User: The target is a DUF4304 domain-containing protein from Gimesia.

Target sequence: MNQVLKELVIPKLRGIGFRGSMPHFRRLRDEQTDLLTFQFSTSGGKFVVEVAFASAGPFETSWGKIIERKKLTAHDLNNRLRLGPKVDGENDFWFIYEGANARPMHELAELLNTHIQTEAETYWNREN

Starting minibinder: SMTPEQAALAVSEVQEYDEEGALELAQQFIKAASKKDAAALLETLEEDAVGNKNYEKMVERLLKEFDKANN

Structure prediction before any mutation:
């Protein structure tokens, strides 16, 4: 799955201004940092994609630690969106590429690209 | 000629499947570039490597080599 992501997803993500390396990507905008993080299951065969954003300044954790915007990941923020179709528990979609309910890897990549271009971009560009 | 930003993208792409090739690509750029452009590459790679342990180790090595070459 990683090779398919490197070929079909990550170049497009870089094409819309993201930088970084697996599993964490950042897009530094004038007023905002957009975040996308891949999380692979420790059991293998599936992953999730979570997106977040923060103001351009340093991020302060609830215990007062400061994280520079260049070091932020989506997992540092509590307000996150998990990409993909909603499941009964909402924000619980897994991209499954091995085992039961697996889909072809290129189909998962195209599904992910669609959700990045629509769901994620809507989330990152929320009105405020 | 390649800018530091273009070189950093190329290094990051190679690093995803060939860590030794990424190191060599970065070393070649640093050797051929001005000190200003080499420093700009290294700063960009530090940002790109955050959260990726193997990439971070590569960047630390490059920083040590660059510092040795310049005192």
């Amino acid at each position: 799955m990683n090779q398919v992501l490197k070929e079909l997803v990550i170049p497009k993500l870089r094409g819309i201004g993201f930088r970084g390396s697996m599993p964490h990507f950042r897009r530094l905008r004038d007023e905002q940092t957009d975040l996308l993080t891949f999380q692979f299951s420790t059991s293998g065969g599936k992953f999730v994609v979570e997106v977040a954003f923060a103001s351009a300044g340093p991020f302060e954790t609830s215990w007062g630690k400061i994280i520079e915007r260049k070091k932020l990941t989506a997992h540092d923020l509590n307000n996150r969106l998990r990409l993909g179709p909603k499941v009964d528990g909402e924000n619980d979609f897994w991209f499954i590429y091995e085992g039961a309910n697996a889909r072809p890897m290129h189909e998962l990549a195209e599904l992910l690209n669609t959700h990045i271009q629509t769901e994620a971009e809507t989330y990152w560009n929320r009105e405020n | 000629s390649m800018t530091p930003e273009q070189a950093a993208l190329a290094v990051s792409e190679v690093q995803e499947y060939d860590e030794e090739g990424a190191l060599e690509l970065a070393q070649q750029f640093i050797k051929a570039a001005s000190k200003k452009d080499a420093a700009a590459l290294l700063e960009t790679l530090e940002e790109d490597a955050v959260g990726n342990k193997n990439y971070e180790k590569m960047v630390e090595r490059l920083l040590k080599e660059f510092d040795k070459a310049n005192n």

Reply: All the structures and binding outcomes discussed here are computed, not measured.

User: The first design changes the binder's first helix with Ser12Ala+Gln15Phe+Glu16Asp+Tyr17Gln. Does it gain or lose affinity?

Reply: The original residues have no assignable contacts, because the starting binder cannot be placed reliably. The design gains a great deal of predicted affinity and becomes the baseline. Asp16 forms a salt bridge with target Arg14 and rests against Lys6, while Gln17 hydrogen-bonds to target Gln3. Ala12 grazes target Arg14 and Gly20, and Phe15 finds no regular partner. An acid between basic side chains plausibly anchors the helix, though the mutations share the credit.

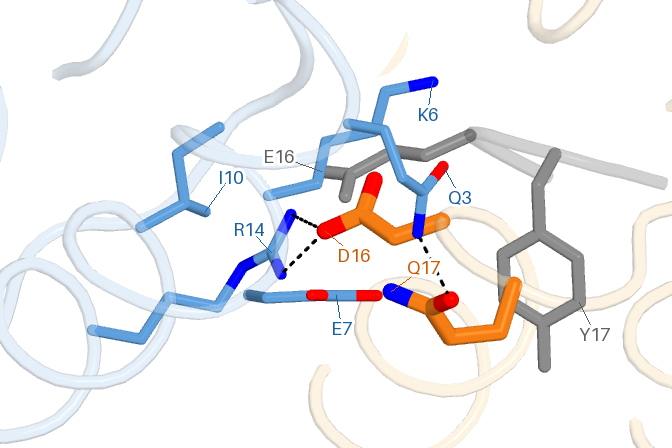
Glu16Asp and Tyr17Gln beside target Gln3, Lys6 and Arg14, with old side chains gray, new ones orange and target residues blue. In every panel, a dashed line is a polar contact in that particular model; the text follows the consensus of the predictions, so the two can differ.

User: Explain what Asp16Thr does to binding.

Reply: It replaces the acid lying against target Lys6 and Arg14. Predicted binding is severely impaired, so the baseline stays. The binder no longer settles into a reliable position, probably because neutral threonine cannot supply the salt bridge.

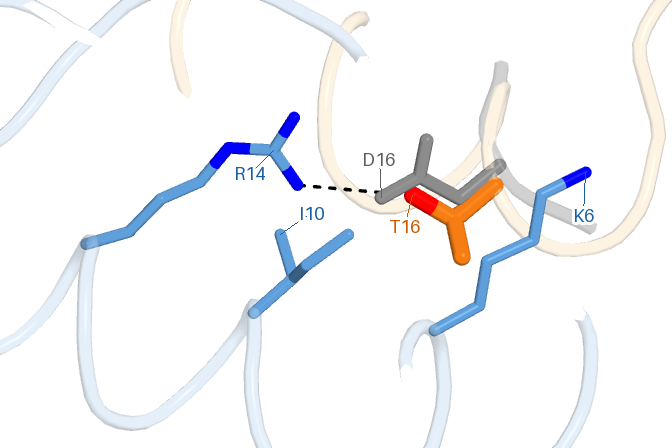
Asp16Thr with target Lys6, Ile10 and Arg14.

User: How's binding affected by Glu13Asp+Glu43Arg+Thr44Val?

Reply: Glu13, in the first helix, brushes target Arg14, while Glu43 and Thr44, in the third, brush target Lys70 and Arg19 respectively. Binding is affected negatively in the model, and the mutations are dropped. Asp13 gains a salt bridge to Arg14, and binder Leu9 leans on Arg19, but Val44 only skims Arg19 and Arg43 loses touch. Reversing a charge near Lys70 may outweigh the gains.

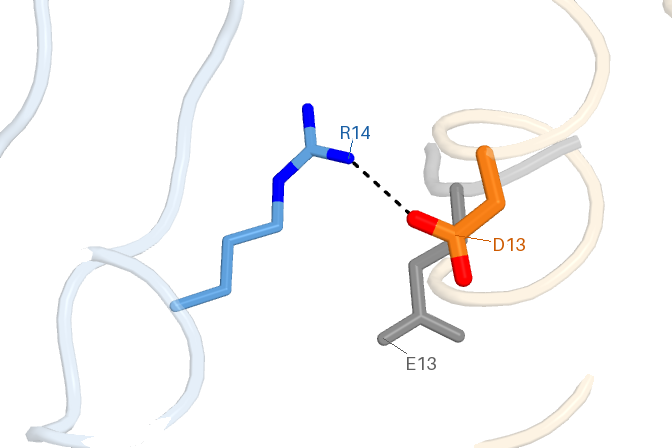
Glu13Asp with target Arg14.

User: Tell me whether Asp16Tyr+Gln17Pro+Gly51Met+Asn52Ser gains or loses affinity.

Reply: Asp16 and Gln17 hold the target's helical patch. In the binder's loop, Gly51 grazes target Met22, Pro23 and His24, and Asn52 sits against Ser21 while hydrogen-bonding to the Met22 backbone. Predicted affinity falls sharply, and the baseline stands. No dependable complex emerges. Losing Asp16 could suffice, and proline may also distort the helix.

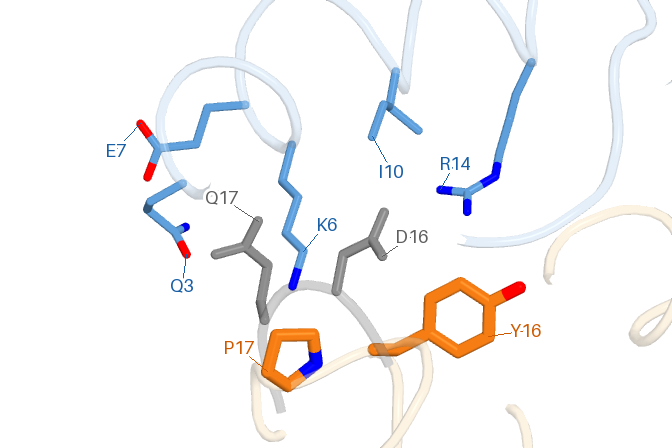
Asp16Tyr and Gln17Pro laid onto the baseline's pose, with target Gln3, Lys6 and Arg14.

User: What does Leu63Gln do to binding?

Reply: Leu63, in the fourth helix, has no lasting contact with the target. The mutation enhances predicted binding and joins the baseline. Gln63 stays clear too. Elsewhere, binder Glu46 gains a salt bridge to target Lys71, and binder Asp48 loses a hydrogen bond to the target's Gly20 backbone. The effect seems indirect, and these contacts don't clearly explain it.

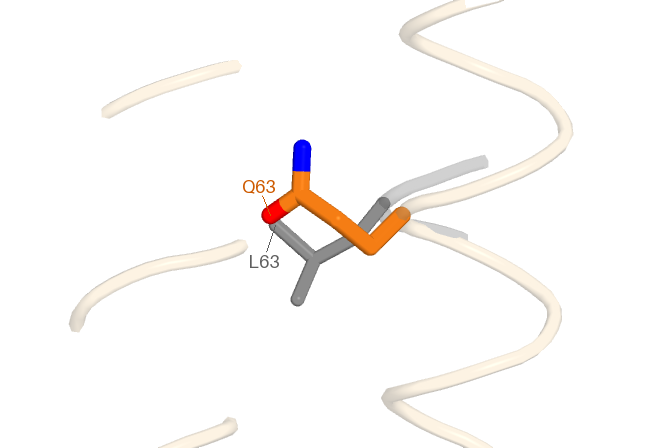
Leu63Gln, with no target residue near enough to draw.

User: How's binding affected by Asp16Phe?

Reply: This puts an aromatic ring in place of the acid beside target Lys6 and Arg14. The predicted effect is strongly negative, so Asp16 stays. The binder's placement becomes uncertain, suggesting that hydrophobic bulk cannot stand in for the charge pairing.

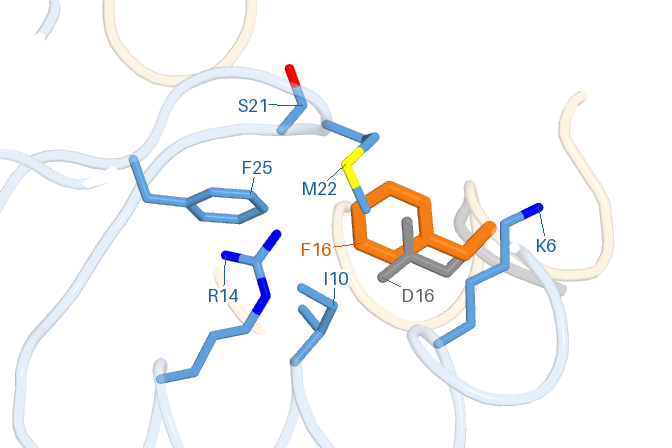
Asp16Phe with target Lys6, Ile10, Arg14 and Met22.

User: Does Ala8Val+Ala12Leu+Asp16Leu gain or lose affinity?

Reply: Along the first helix, Ala8 just reaches target Arg19, Ala12 grazes Arg14 and Gly20, and Asp16 bridges to Arg14. The design loses much of its predicted affinity and is set aside. It has no trustworthy binding position. The larger side chains might crowd this face, but the missing aspartate is explanation enough.

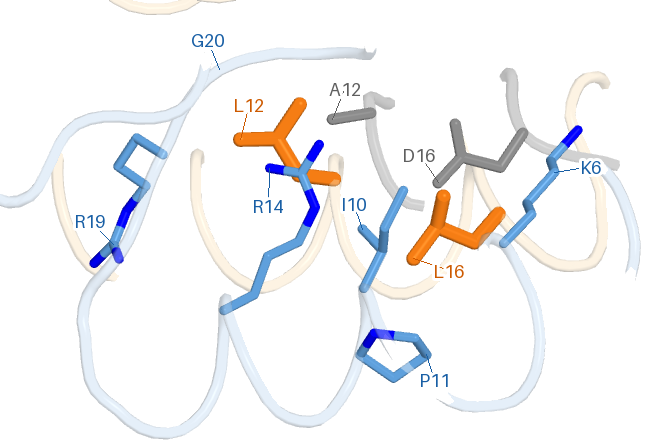
Asp16Leu and Ala12Leu with target Lys6, Arg14, Arg19 and Gly20.

User: Explain what Glu5Tyr+Asp16Trp+Val50Asn does to binding.

Reply: Glu5, early in the first helix, skims target Arg19, Asp16 meets Lys6 and Arg14, and the binder's loop residue Val50 lies against Lys71. Modelled binding is badly impaired, leaving the baseline unchanged. The complex is too uncertain to read. Removing acids that face a basic surface is a likely cause.

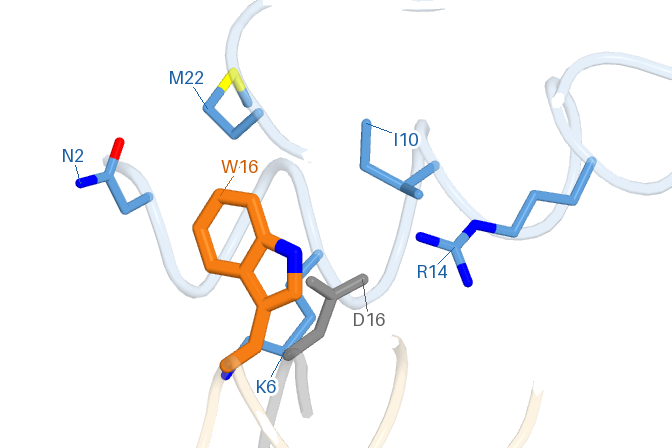
Asp16Trp with target Lys6, Ile10, Arg14 and Met22.

User: How's binding affected by Glu20Lys+Asp37Glu+Tyr55Phe?

Reply: Glu20 and Asp37, in the second and third helices, have no regular target partners. Tyr55, in the fourth, rests on target Ser21. Binding is affected positively in the prediction, and this becomes the baseline. Phe55 keeps that contact, so the hydroxyl appears dispensable, while Lys20 and Glu37 remain off the interface. The contacts leave the gain unexplained.

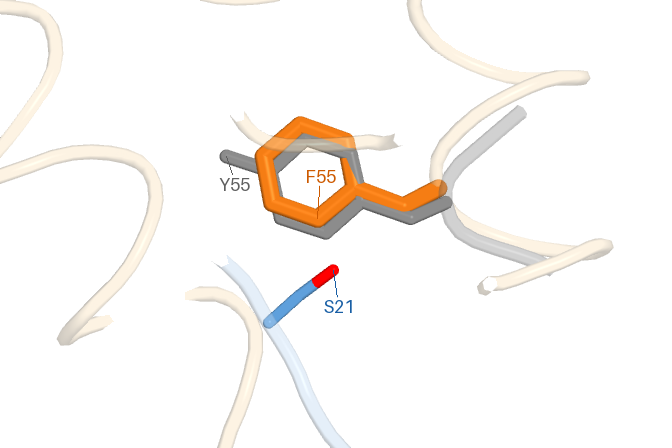
Tyr55Phe with target Ser21.

User: Tell me whether Glu13Gln+Thr44Leu+Glu56Lys gains or loses affinity.

Reply: Glu13 and Thr44 make only glancing contact with target Arg14 and Arg19 respectively, and Glu56, in the fourth helix, makes nothing lasting. The design gains predicted affinity, and all three mutations carry forward. Gln13 now lies against Arg14. Leu44 nestles against Arg19 and hydrogen-bonds to it through its own backbone. Binder Asn52 adds a hydrogen bond to target Ser21, while Lys56 stays clear. Closer packing along the arginines may help, though no mutation is isolated.

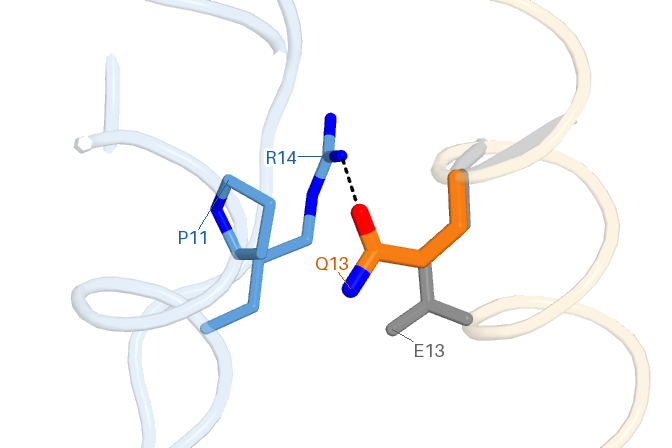
Glu13Gln with target Pro11 and Arg14.

User: What does Gln13Ile+Asp16Met+Gln17Glu+Glu47Asp do to binding?

Reply: Gln13 and Asp16 meet target Arg14, and Gln17 bonds to Gln3. Glu47, in the third helix, forms salt bridges with target Arg19 and Lys70, and its backbone hydrogen-bonds to Arg26. Predicted binding is greatly impaired, so the baseline holds. No reliable arrangement is found. The acid at position 17 apparently cannot make up for losing Asp16 and the other changes.

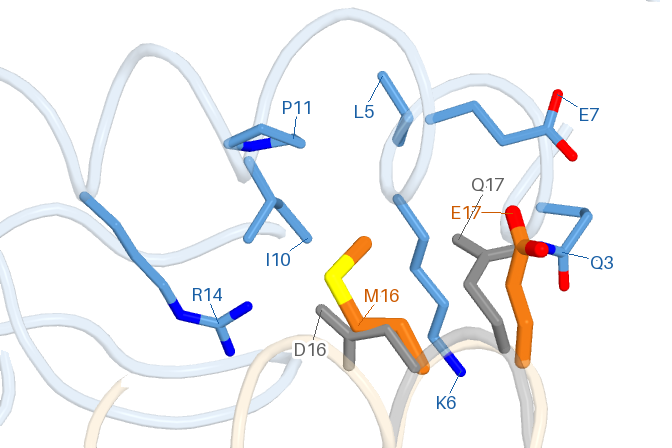
Asp16Met and Gln17Glu laid onto the baseline's pose, with target Gln3, Lys6, Glu7 and Arg14.

User: How's binding affected by Leu9Asn+Gln17Arg+Glu47Asp?

Reply: Leu9, in the first helix, leans on target Arg14, Gln17 bonds to Gln3, and Glu47 spans Arg19 and Lys70. The computed effect is strongly negative, and the design is dropped. Asn9 hydrogen-bonds to target Arg19, and Arg17 pairs with target Glu7. Asp47 still touches Lys70 and Arg26, but its salt bridge now goes to target Lys71, as does one from binder Glu46. Binder Leu44 and Asn52 lose their hydrogen bonds to Arg19 and Ser21. The new pairings may come at the cost of the fit along the target's strand.

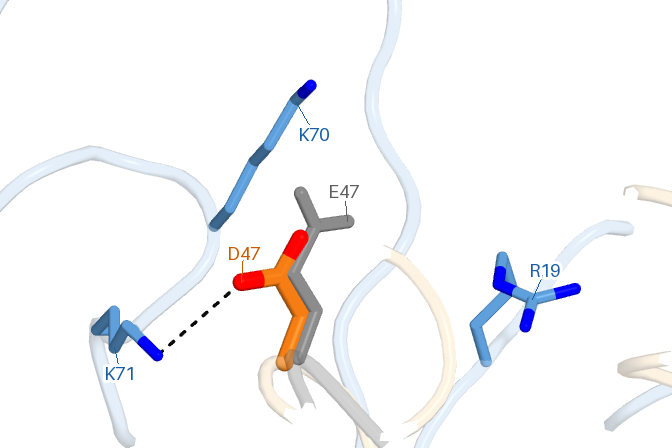
Glu47Asp with target Arg19, Lys70 and Lys71.

User: Does Gln13Tyr+Asp16Glu+Asn52Thr gain or lose affinity?

Reply: Gln13 and Asp16 engage target Arg14, and Asn52 hydrogen-bonds to Ser21 and the Met22 backbone. The design is predicted to lose heavily, and the baseline remains. It cannot be placed with confidence, even though position 16 keeps its charge. The starting binder also has Glu16, so aspartate's shorter reach may matter, but the other mutations could be responsible.

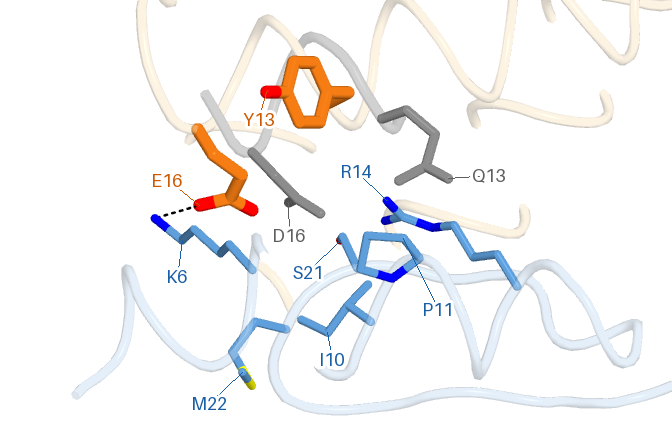
Asp16Glu and Gln13Tyr with target Lys6, Pro11 and Arg14.

User: Explain what Glu47Arg does to binding.

Reply: It reverses the charge that pairs with target Arg19 and Lys70. This impairs predicted binding, so Glu47 stays. Arg47 keeps the backbone hydrogen bond to target Arg26, but the salt bridges vanish and its positive charge sits beside Lys70. Binder Leu44 also leaves Arg19, and Asn52 loses its hydrogen bond to Ser21. Repulsion probably loosens the neighboring contacts.

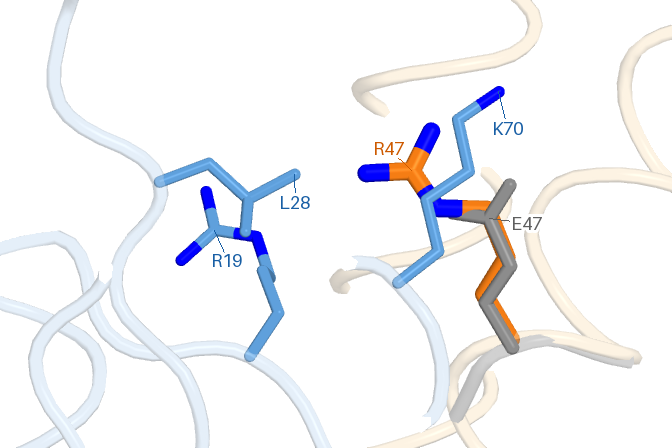
Glu47Arg with target Arg19, Leu28 and Lys70.

User: How's binding affected by Leu44Glu?

Reply: Leu44 lies along target Arg19 and bonds to it through the binder's backbone. Binding is affected negatively in the model, and leucine is kept. Glu44 makes a salt bridge to Arg19 but gives up both earlier interactions. With binder Glu47 and Asp48 already pairing with that arginine, a snug fit is probably worth more than another acid.

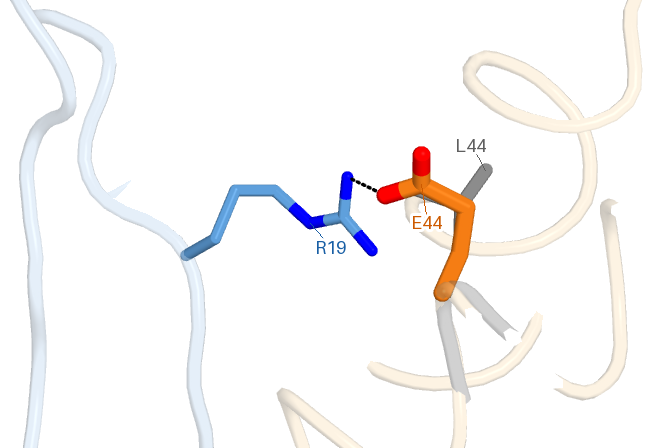
Leu44Glu with target Arg19.

User: Tell me whether Ala12Trp+Glu47Asp+Asp48Pro gains or loses affinity.

Reply: Ala12 grazes target Arg14 and Gly20, and Glu47 bridges Arg19 and Lys70. Asp48, in the third helix, pairs with target Arg19 and hydrogen-bonds with Gly20 and Ser21, partly backbone to backbone. Predicted affinity drops steeply, and the baseline is retained. The binder has no dependable position. Proline removes both an acid and a backbone donor, and tryptophan may not fit, but their effects cannot be separated.

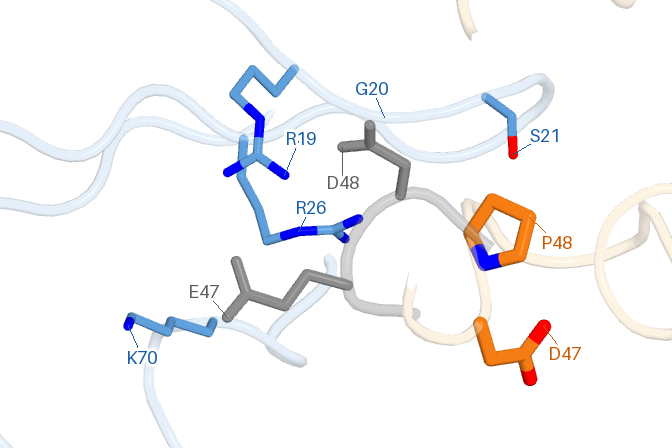
Glu47Asp and Asp48Pro laid onto the baseline's pose, with target Arg19, Gly20, Ser21 and Lys70.

User: Which design is best overall?

Reply: It is the baseline reached with Glu13Gln+Thr44Leu+Glu56Lys. It also carries Ser12Ala+Gln15Phe+Glu16Asp+Tyr17Gln, Leu63Gln and Glu20Lys+Asp37Glu+Tyr55Phe. Its interface is modelled with confidence, and it is predicted to bind far better than the start.

Final sequence: SMTPEQAALAVAQVFDQDEKGALELAQQFIKAASKKEAAALLELLEEDAVGNKNFKKMVERLQKEFDKANN

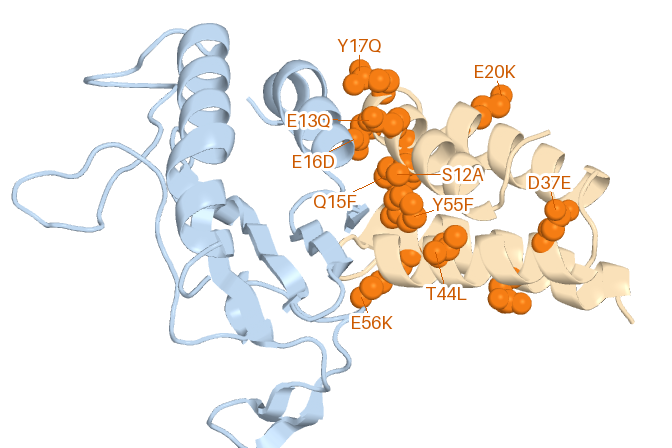
The whole final complex, with the target pale blue, the binder pale orange and side chains that differ from the start as orange spheres.

User: What does this target want from a binder?

Reply: The predictions favor well-placed acids against its basic surface, with close packing around them. The clearest need is binder Asp16, beside target Lys6 and Arg14. Glu47 suits the gap between target Arg19 and Lys70, and Asp48 meets Arg19 and the strand at Gly20 and Ser21, though it is never changed alone.

Around those acids, the favored design uses neutral binder side chains: Leu9 and Gln13 against target Arg14, Leu44 against Arg19, Val50 against Lys71 and Phe55 against Ser21. The amides of binder Gln17 and Asn52 supply hydrogen bonds to target Gln3, Ser21 and Met22.

The predictions argue against replacing Asp16, putting a positive charge at position 47 or trading Leu44 for an acid. Shortening Glu47, enlarging Ala12 and introducing proline also look risky, although they appear only in combinations. An extra salt bridge is no sure gain when it displaces packing or hydrogen bonds.